Researcher: The target is a beta-lactamase-inhibitor-like PepSY-like domain-containing protein from Bacteroidota: MKKIFLAAAFLTATVISSFANPIEKADPKAEAVFNKQFAAAQGAIWSKTEEGLLKVNFVWGGHSTVVYFNDKAEIIGSVRNMFYDQLPLTIIRSVESKYQSPVVIEVREISNEEGTKYALVLEEKTKRYNVRLNSLGEILSSEKVKK

The starting nanobody, numbered sequentially along its chain, is: QVQLVESGGGLVQAGGSLRLSCAASGNAPWKHRAGWYRQTPGSQRELVATIIDMWFMYAGNTNYVDSVKGRFTISGDNAKNTVYLQMSSLKPEDTAVYYCNLVARVDASSKVEFYWGQGTQVTVSS

Predicted starting complex, target first:
Amino acid sequence: MKKIFLAAAFLTATVISSFANPIEKADPKAEAVFNKQFAAAQGAIWSKTEEGLLKVNFVWGGHSTVVYFNDKAEIIGSVRNMFYDQLPLTIIRSVESKYQSPVVIEVREISNEEGTKYALVLEEKTKRYNVRLNSLGEILSSEKVKK
Amino acid sequence: QVQLVESGGGLVQAGGSLRLSCAASGNAPWKHRAGWYRQTPGSQRELVATIIDMWFMYAGNTNYVDSVKGRFTISGDNAKNTVYLQMSSLKPEDTAVYYCNLVARVDASSKVEFYWGQGTQVTVSS
Repeated sequence: MKKIFLAAAFLTATVISSFANPIEKADPKAEAVFNKQFAAAQGAIWSKTEEGLLKVNFVWGGHSTVVYFNDKAEIIGSVRNMFYDQLPLTIIRSVESKYQSPVVIEVREISNEEGTKYALVLEEKTKRYNVRLNSLGEILSSEKVKK
Repeated sequence: QVQLVESGGGLVQAGGSLRLSCAASGNAPWKHRAGWYRQTPGSQRELVATIIDMWFMYAGNTNYVDSVKGRFTISGDNAKNTVYLQMSSLKPEDTAVYYCNLVARVDASSKVEFYWGQGTQVTVSS
């Protein structure tokens, strides 16, 4: 099922440097769906995941966005960056209660058929963390990363 | 707010190698995408290679146009705020001005912007 691939694609931002994905010519059906849904999108680059799932990376309304399509050219998921002050208050409170004076460096919203999750990169003093939360503000993981 | 400076271009014989560098100055810790483009006079800029999500890892999703696959490698170094294009087995048809592009934002409260370098000439002689 494609659900695992989307989550795996997000989580496989580890050290796997040898795979080169082709720059794809957009599938006409998916391109039509894309153009209808994302008017004024800028800098679209079509590619596939290692598992063969079609995706497009673009900028839309000031957000870096990736949208994933199944083989029927239906949108099955998305990842986009958000502004920190656009996060639900529940998410902001969870972060600020867990971490001492965190500086939030990046915020991403991940949406698929399982629902919405949030991925944050934040700094606490000299340490950097990848933090994942569900839509209720529960911290699913907090992983210390190299700066 | 972000400035990109390319370097490493020049004249090289066919079959040779060059390493292009693109150093970002200023505040751009959030690199959502980096890419190398090339352009010959009278033509549109053509995407050559791109890397997505490099702020997690250098080795994020890399993508190449067919004509450079196996010969060119894009990579990044977030600590040095630099993106590279290693070019090998160079051919006369690789002759072009090479531009780096960065899709980034300066903080989590800012919009993502496109940044371009000034270009660096690569000339491959037969």

Modeller: Every structure and effect on binding here comes from computation, not experiment.

Researcher: What happens with F56S and F114Y together?

Modeller: Phe56, in the binder's CDR2 loop, rests against target Arg108, Val121 and Asn130, while Phe114 in CDR3 meets target Gln42, Gly43 and Val59. The pair brings a large predicted loss. No reliable pose emerges, and this design alone cannot say which mutation is responsible.

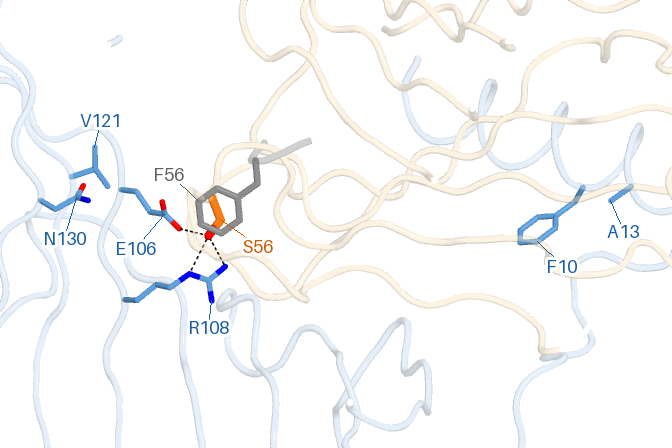
F56S, with the old side chain gray, the new one orange, and target residues including Arg108, Val121 and Asn130 blue. These views use one predicted model apiece and draw its polar contacts as dashes; the text follows the consensus of the predictions, so the two can differ.

Researcher: What about R33E in CDR1?

Modeller: Binder Arg33 hydrogen-bonds to the backbone of target Gly43 and Asn57, bonds to Asn57's side chain, and lies against Ile45. The predicted loss is large, with no dependable placement. Glutamate is shorter, reverses the charge and cannot donate those bonds, which probably removes an anchor.

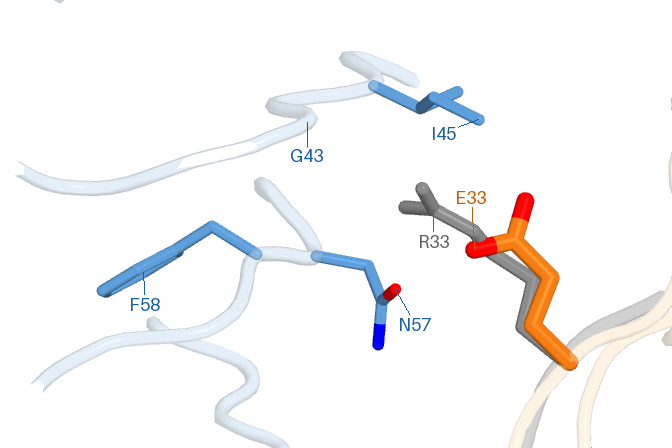
R33E overlaid on the earlier pose, with target Gly43, Ile45 and Asn57.

Researcher: And V103I with F114K, both in CDR3?

Modeller: Val103 grazes target Val59, part of the patch that binder Phe114 covers. This gives a large predicted loss and an uncertain pose. Charged lysine may cover Val59 poorly, though the bulkier isoleucine could also contribute.

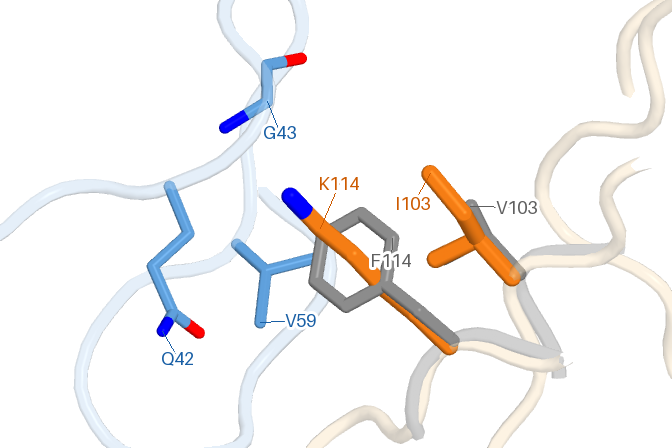
F114K and V103I overlaid on the earlier pose, with target Gln42, Gly43 and Val59.

Researcher: How does D53E in CDR2 fare?

Modeller: Asp53 has no consistent target contact in the current lead. A large loss is predicted, and the binder finds no convincing position. The contacts do not explain why one extra methylene matters so much.

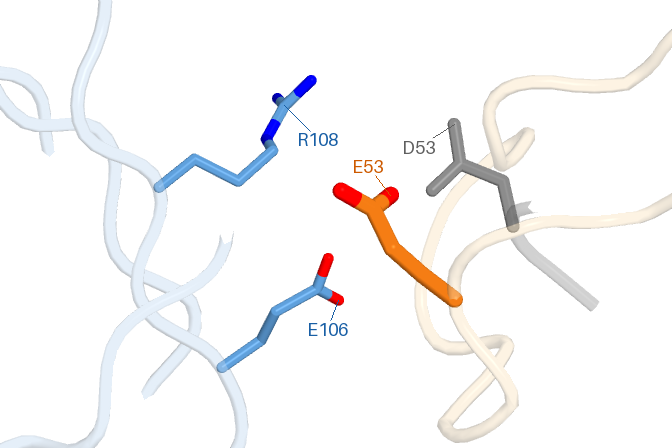
D53E with target Glu106 and Arg108.

Researcher: What do F56L and R105Q do?

Modeller: Binder Phe56 sits against target Arg108, Val121 and Asn130. Arg105, in CDR3, touches target Asn81, hydrogen-bonds to Met82's backbone and forms a salt bridge with Glu106. The result is a predicted loss. Leu56 meets target Arg128 instead, Gln105 only brushes target Asn81 and Phe83, and binder Met57 picks up target Val145. Losing the salt bridge is a plausible cause, but so is losing the ring.

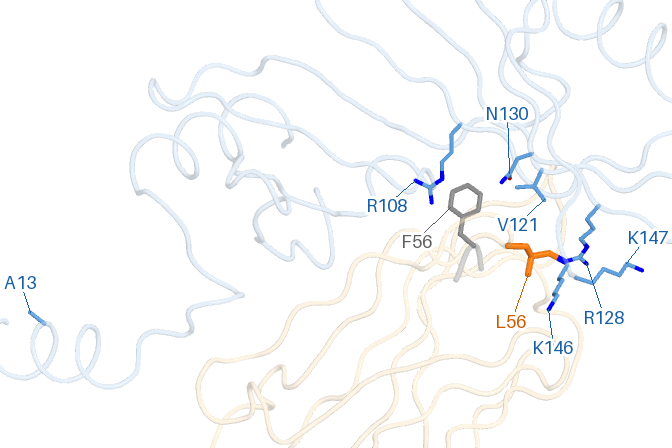
F56L with target Arg108, Val121, Arg128 and Asn130.

Researcher: And F114Y alone?

Modeller: The binder's phenylalanine covers target Gln42, Gly43 and Val59. Adding a hydroxyl produces a large predicted loss, with no trustworthy pose. The site may lack room or a partner for that polar group. This mutation could account for the first design's result by itself.

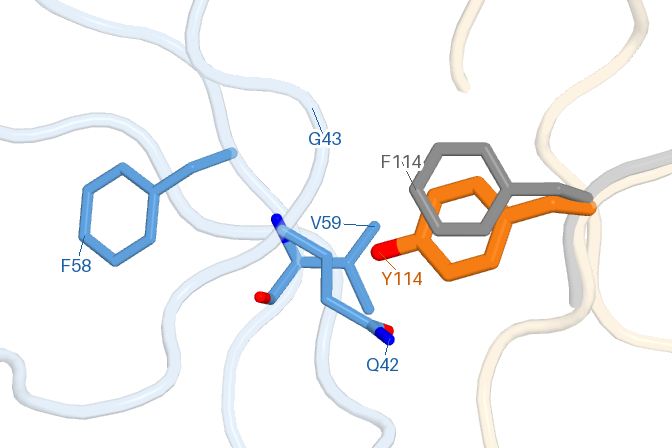
F114Y overlaid on the earlier pose, with target Gln42, Gly43 and Val59.

Researcher: What comes of R105D with K111T?

Modeller: In CDR3, Arg105 engages target Asn81, Met82 and Glu106, and Lys111 lies along target Gly62 and Phe83. The prediction is a large loss, without a settled pose. Aspartate might repel target Glu106, although the threonine's effect cannot be separated out.

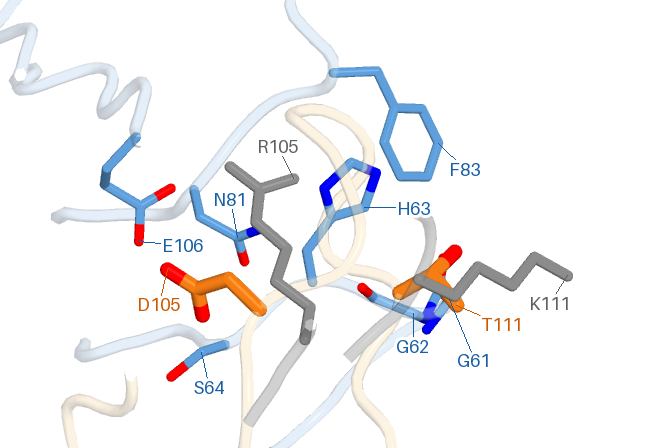
R105D and K111T overlaid on the earlier pose, with target Gly62, Asn81, Phe83 and Glu106.

Researcher: How about I52L with R105W?

Modeller: Ile52 in CDR2 lightly touches target Asn57, while binder Arg105 pairs with target Glu106. A large predicted loss follows, and the placement is unreliable. Bulky, neutral tryptophan cannot keep the salt bridge, which may matter, as may leucine's different branching.

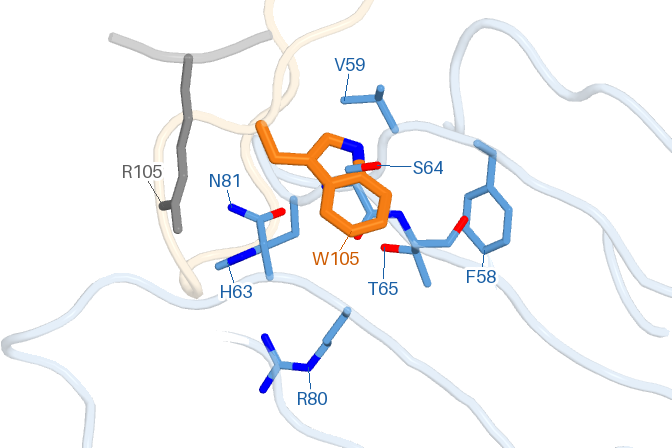
R105W overlaid on the earlier pose, with target His63, Ser64 and Asn81.

Researcher: What does T50V in CDR2 do?

Modeller: Thr50 rests on target Ile45. Here there is a predicted gain, and this design becomes the current lead. Val50 keeps that contact, though binder Arg33 drops its bond to the side chain of target Asn57. Swapping a hydroxyl for a methyl preserves the shape and probably suits the nonpolar isoleucine better.

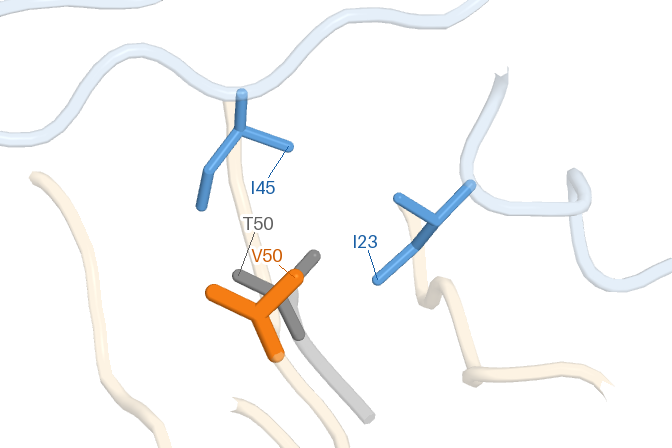
T50V with target Ile23 and Ile45.

Researcher: With Val50 carried forward, what about R33K?

Modeller: Binder Arg33 still touches target Ile45 and bonds to the backbone of Gly43 and Asn57. Lysine causes a large predicted loss, leaving no credible pose. Since both glutamate and lysine fare badly, arginine's reach and multiple hydrogen-bond donors seem to matter beyond its charge.

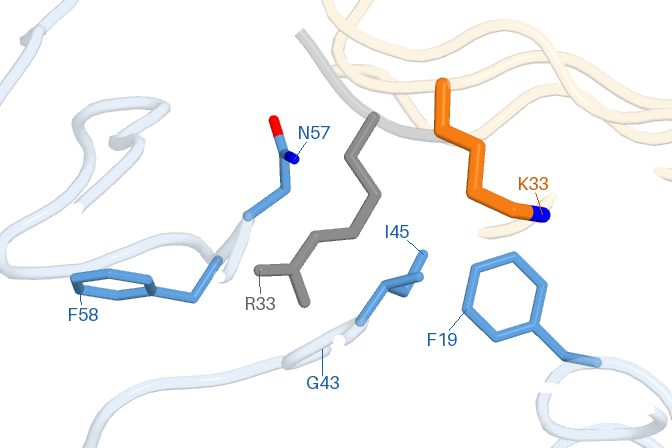
R33K with target Gly43, Ile45 and Asn57.

Researcher: And W30L together with S109T?

Modeller: Trp30 in CDR1 lies against target Ile105 and Glu106, and Ser109 in CDR3 skims target Phe83. They yield a predicted gain, so both mutations join the current lead. Leu30 keeps only target Ile105, Thr109 meets target Asp85, and binder Val112 adds target His63. A smaller hydrophobe may suffice at 30 while threonine improves the loop's fit, but neither can be credited alone.

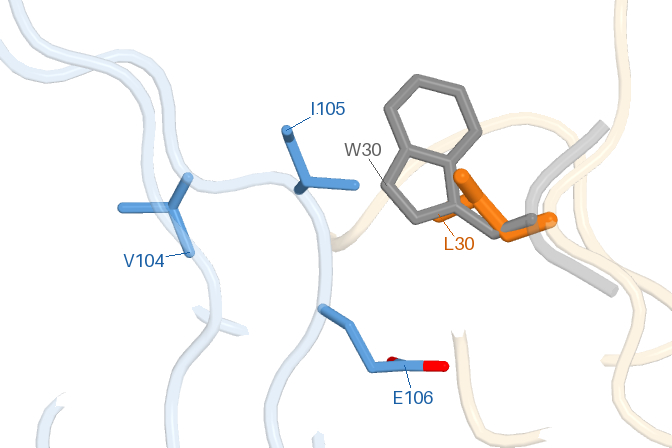
W30L with target Val104, Ile105 and Glu106.

Researcher: What follows from H32A in CDR1?

Modeller: His32 hydrogen-bonds to target Ser64 and Glu106, nestling against both and Asn81. The predicted loss is large, and no pose is dependable. Alanine probably leaves a gap and deprives those polar groups of a partner.

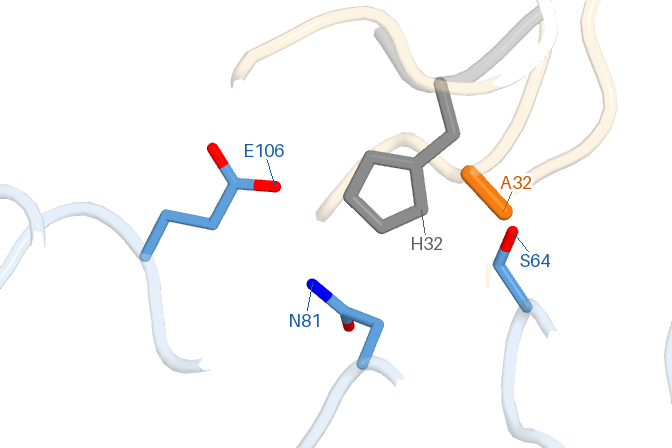
H32A with target Ser64, Asn81 and Glu106.

Researcher: How does S110D in CDR3 compare?

Modeller: Ser110 makes only glancing contact with target Phe83. This one is a predicted loss. Asp110 still grazes that ring, but binder Arg105, Ala108 and Thr109 lose their packing against target Asn81, Val104 and Asp85, respectively. The added charge may disturb the loop, perhaps by repelling that target aspartate.

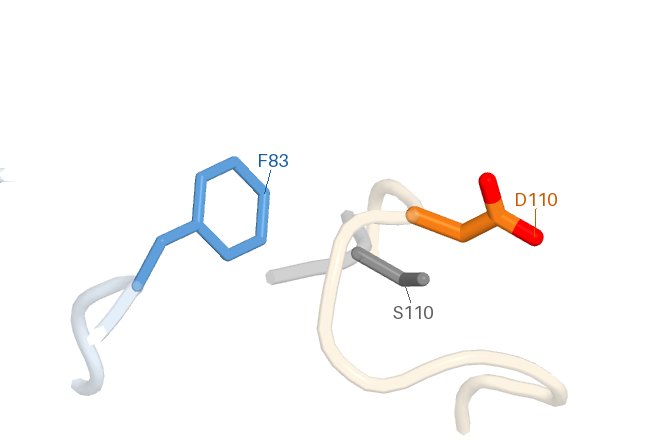
S110D with target Phe83.

Researcher: What about V103N?

Modeller: Binder Val103 now brushes target Val59 and Ser64. Asparagine brings a large predicted loss. It holds no steady contact, the pose shifts, and binder Phe56, Asn63 and Ala108 lose target Val121, Ile23 and Val104, respectively. Valine may support the shape of CDR3, which would also fit the earlier design containing V103I.

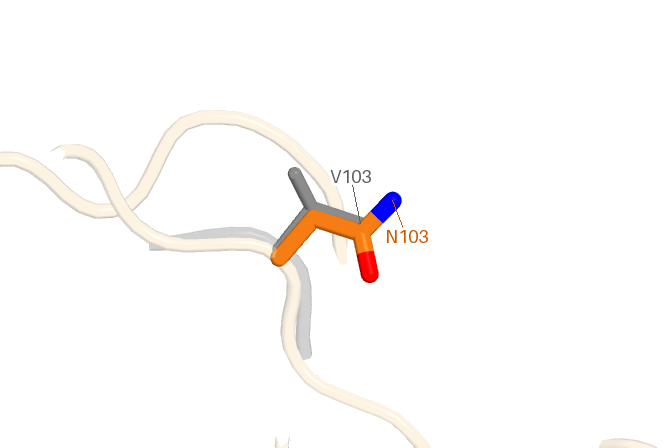
V103N, with the old binder overlaid on the new pose and no target residue close enough to draw.

Researcher: And Y58V with F114Y?

Modeller: Tyr58 in CDR2 has no lasting target contact, and binder Phe114 still covers target Gln42, Gly43 and Val59. A large loss is predicted, with the placement unresolved. F114Y did the same alone, so this says little about Y58V.

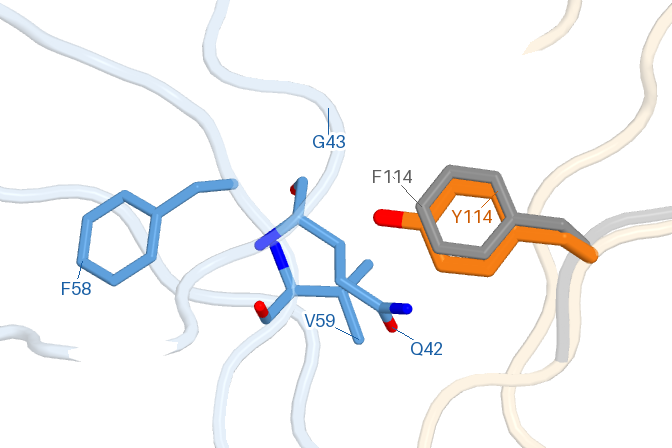
F114Y overlaid on the earlier pose, with target Gln42, Gly43, Phe58 and Val59.

Researcher: What do R33H and M57W give?

Modeller: Binder Arg33 holds target Gly43, Ile45 and Asn57, while Met57 in CDR2 just reaches target Arg128. Together the mutations give a large predicted loss. In a shifted pose, His33 only grazes target Ile45, and Trp57 meets target Asn130. Binder Trp55 trades target Arg80 for Glu106, binder Ala108 gains target Ile105, and binder His32 loses its bond to target Ser64 and its packing against Glu106. Missing arginine's backbone bonds is a likely cause, as with the other replacements at 33, though tryptophan may contribute.

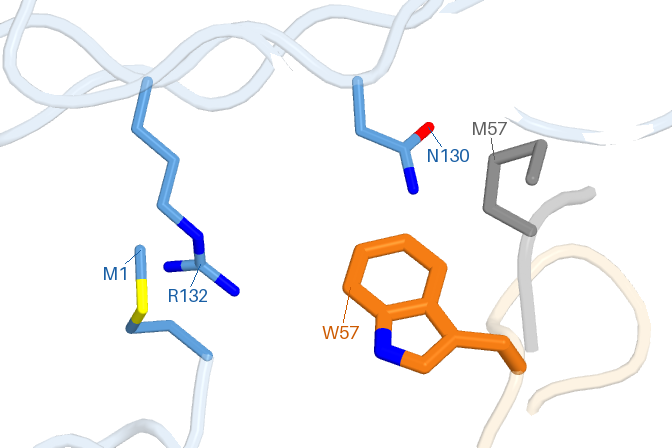
M57W, with the old binder overlaid on the new pose, beside target Met1, Asn130 and Arg132.

Researcher: Which design is best overall?

Modeller: The one carrying T50V, W30L and S109T, with a large predicted gain over the start and a confidently modelled interface: QVQLVESGGGLVQAGGSLRLSCAASGNAPLKHRAGWYRQTPGSQRELVAVIIDMWFMYAGNTNYVDSVKGRFTISGDNAKNTVYLQMSSLKPEDTAVYYCNLVARVDATSKVEFYWGQGTQVTVSS

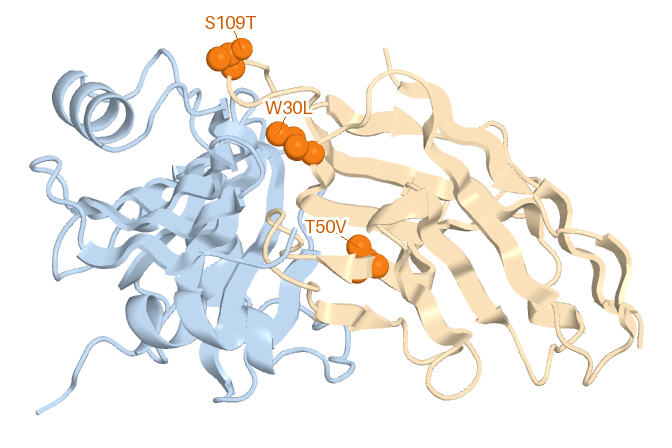
The final complex, with the target pale blue, the binder pale orange and the mutated side chains as orange spheres.

Researcher: What does this target want from a binder?

Modeller: The predictions favor precise polar anchors surrounded by nonpolar packing. Binder Arg33 should reach the backbone of target Gly43 and Asn57, and binder His32 should bridge target Ser64 and Glu106. Binder Arg105 appears to suit target Glu106, though it is never mutated alone. Binder Asp53 is also worth keeping, and pairs with target Lys55 and Asn57 in the final model.

For packing, they favor binder Phe114 against target Val59, binder Val50 against target Ile45, and the combination of binder Leu30 and Thr109 against target Ile105 and Asp85. On the binder, they argue against tyrosine at 114, asparagine at 103, aspartate at 110, and even such conservative swaps as lysine at 33 or glutamate at 53.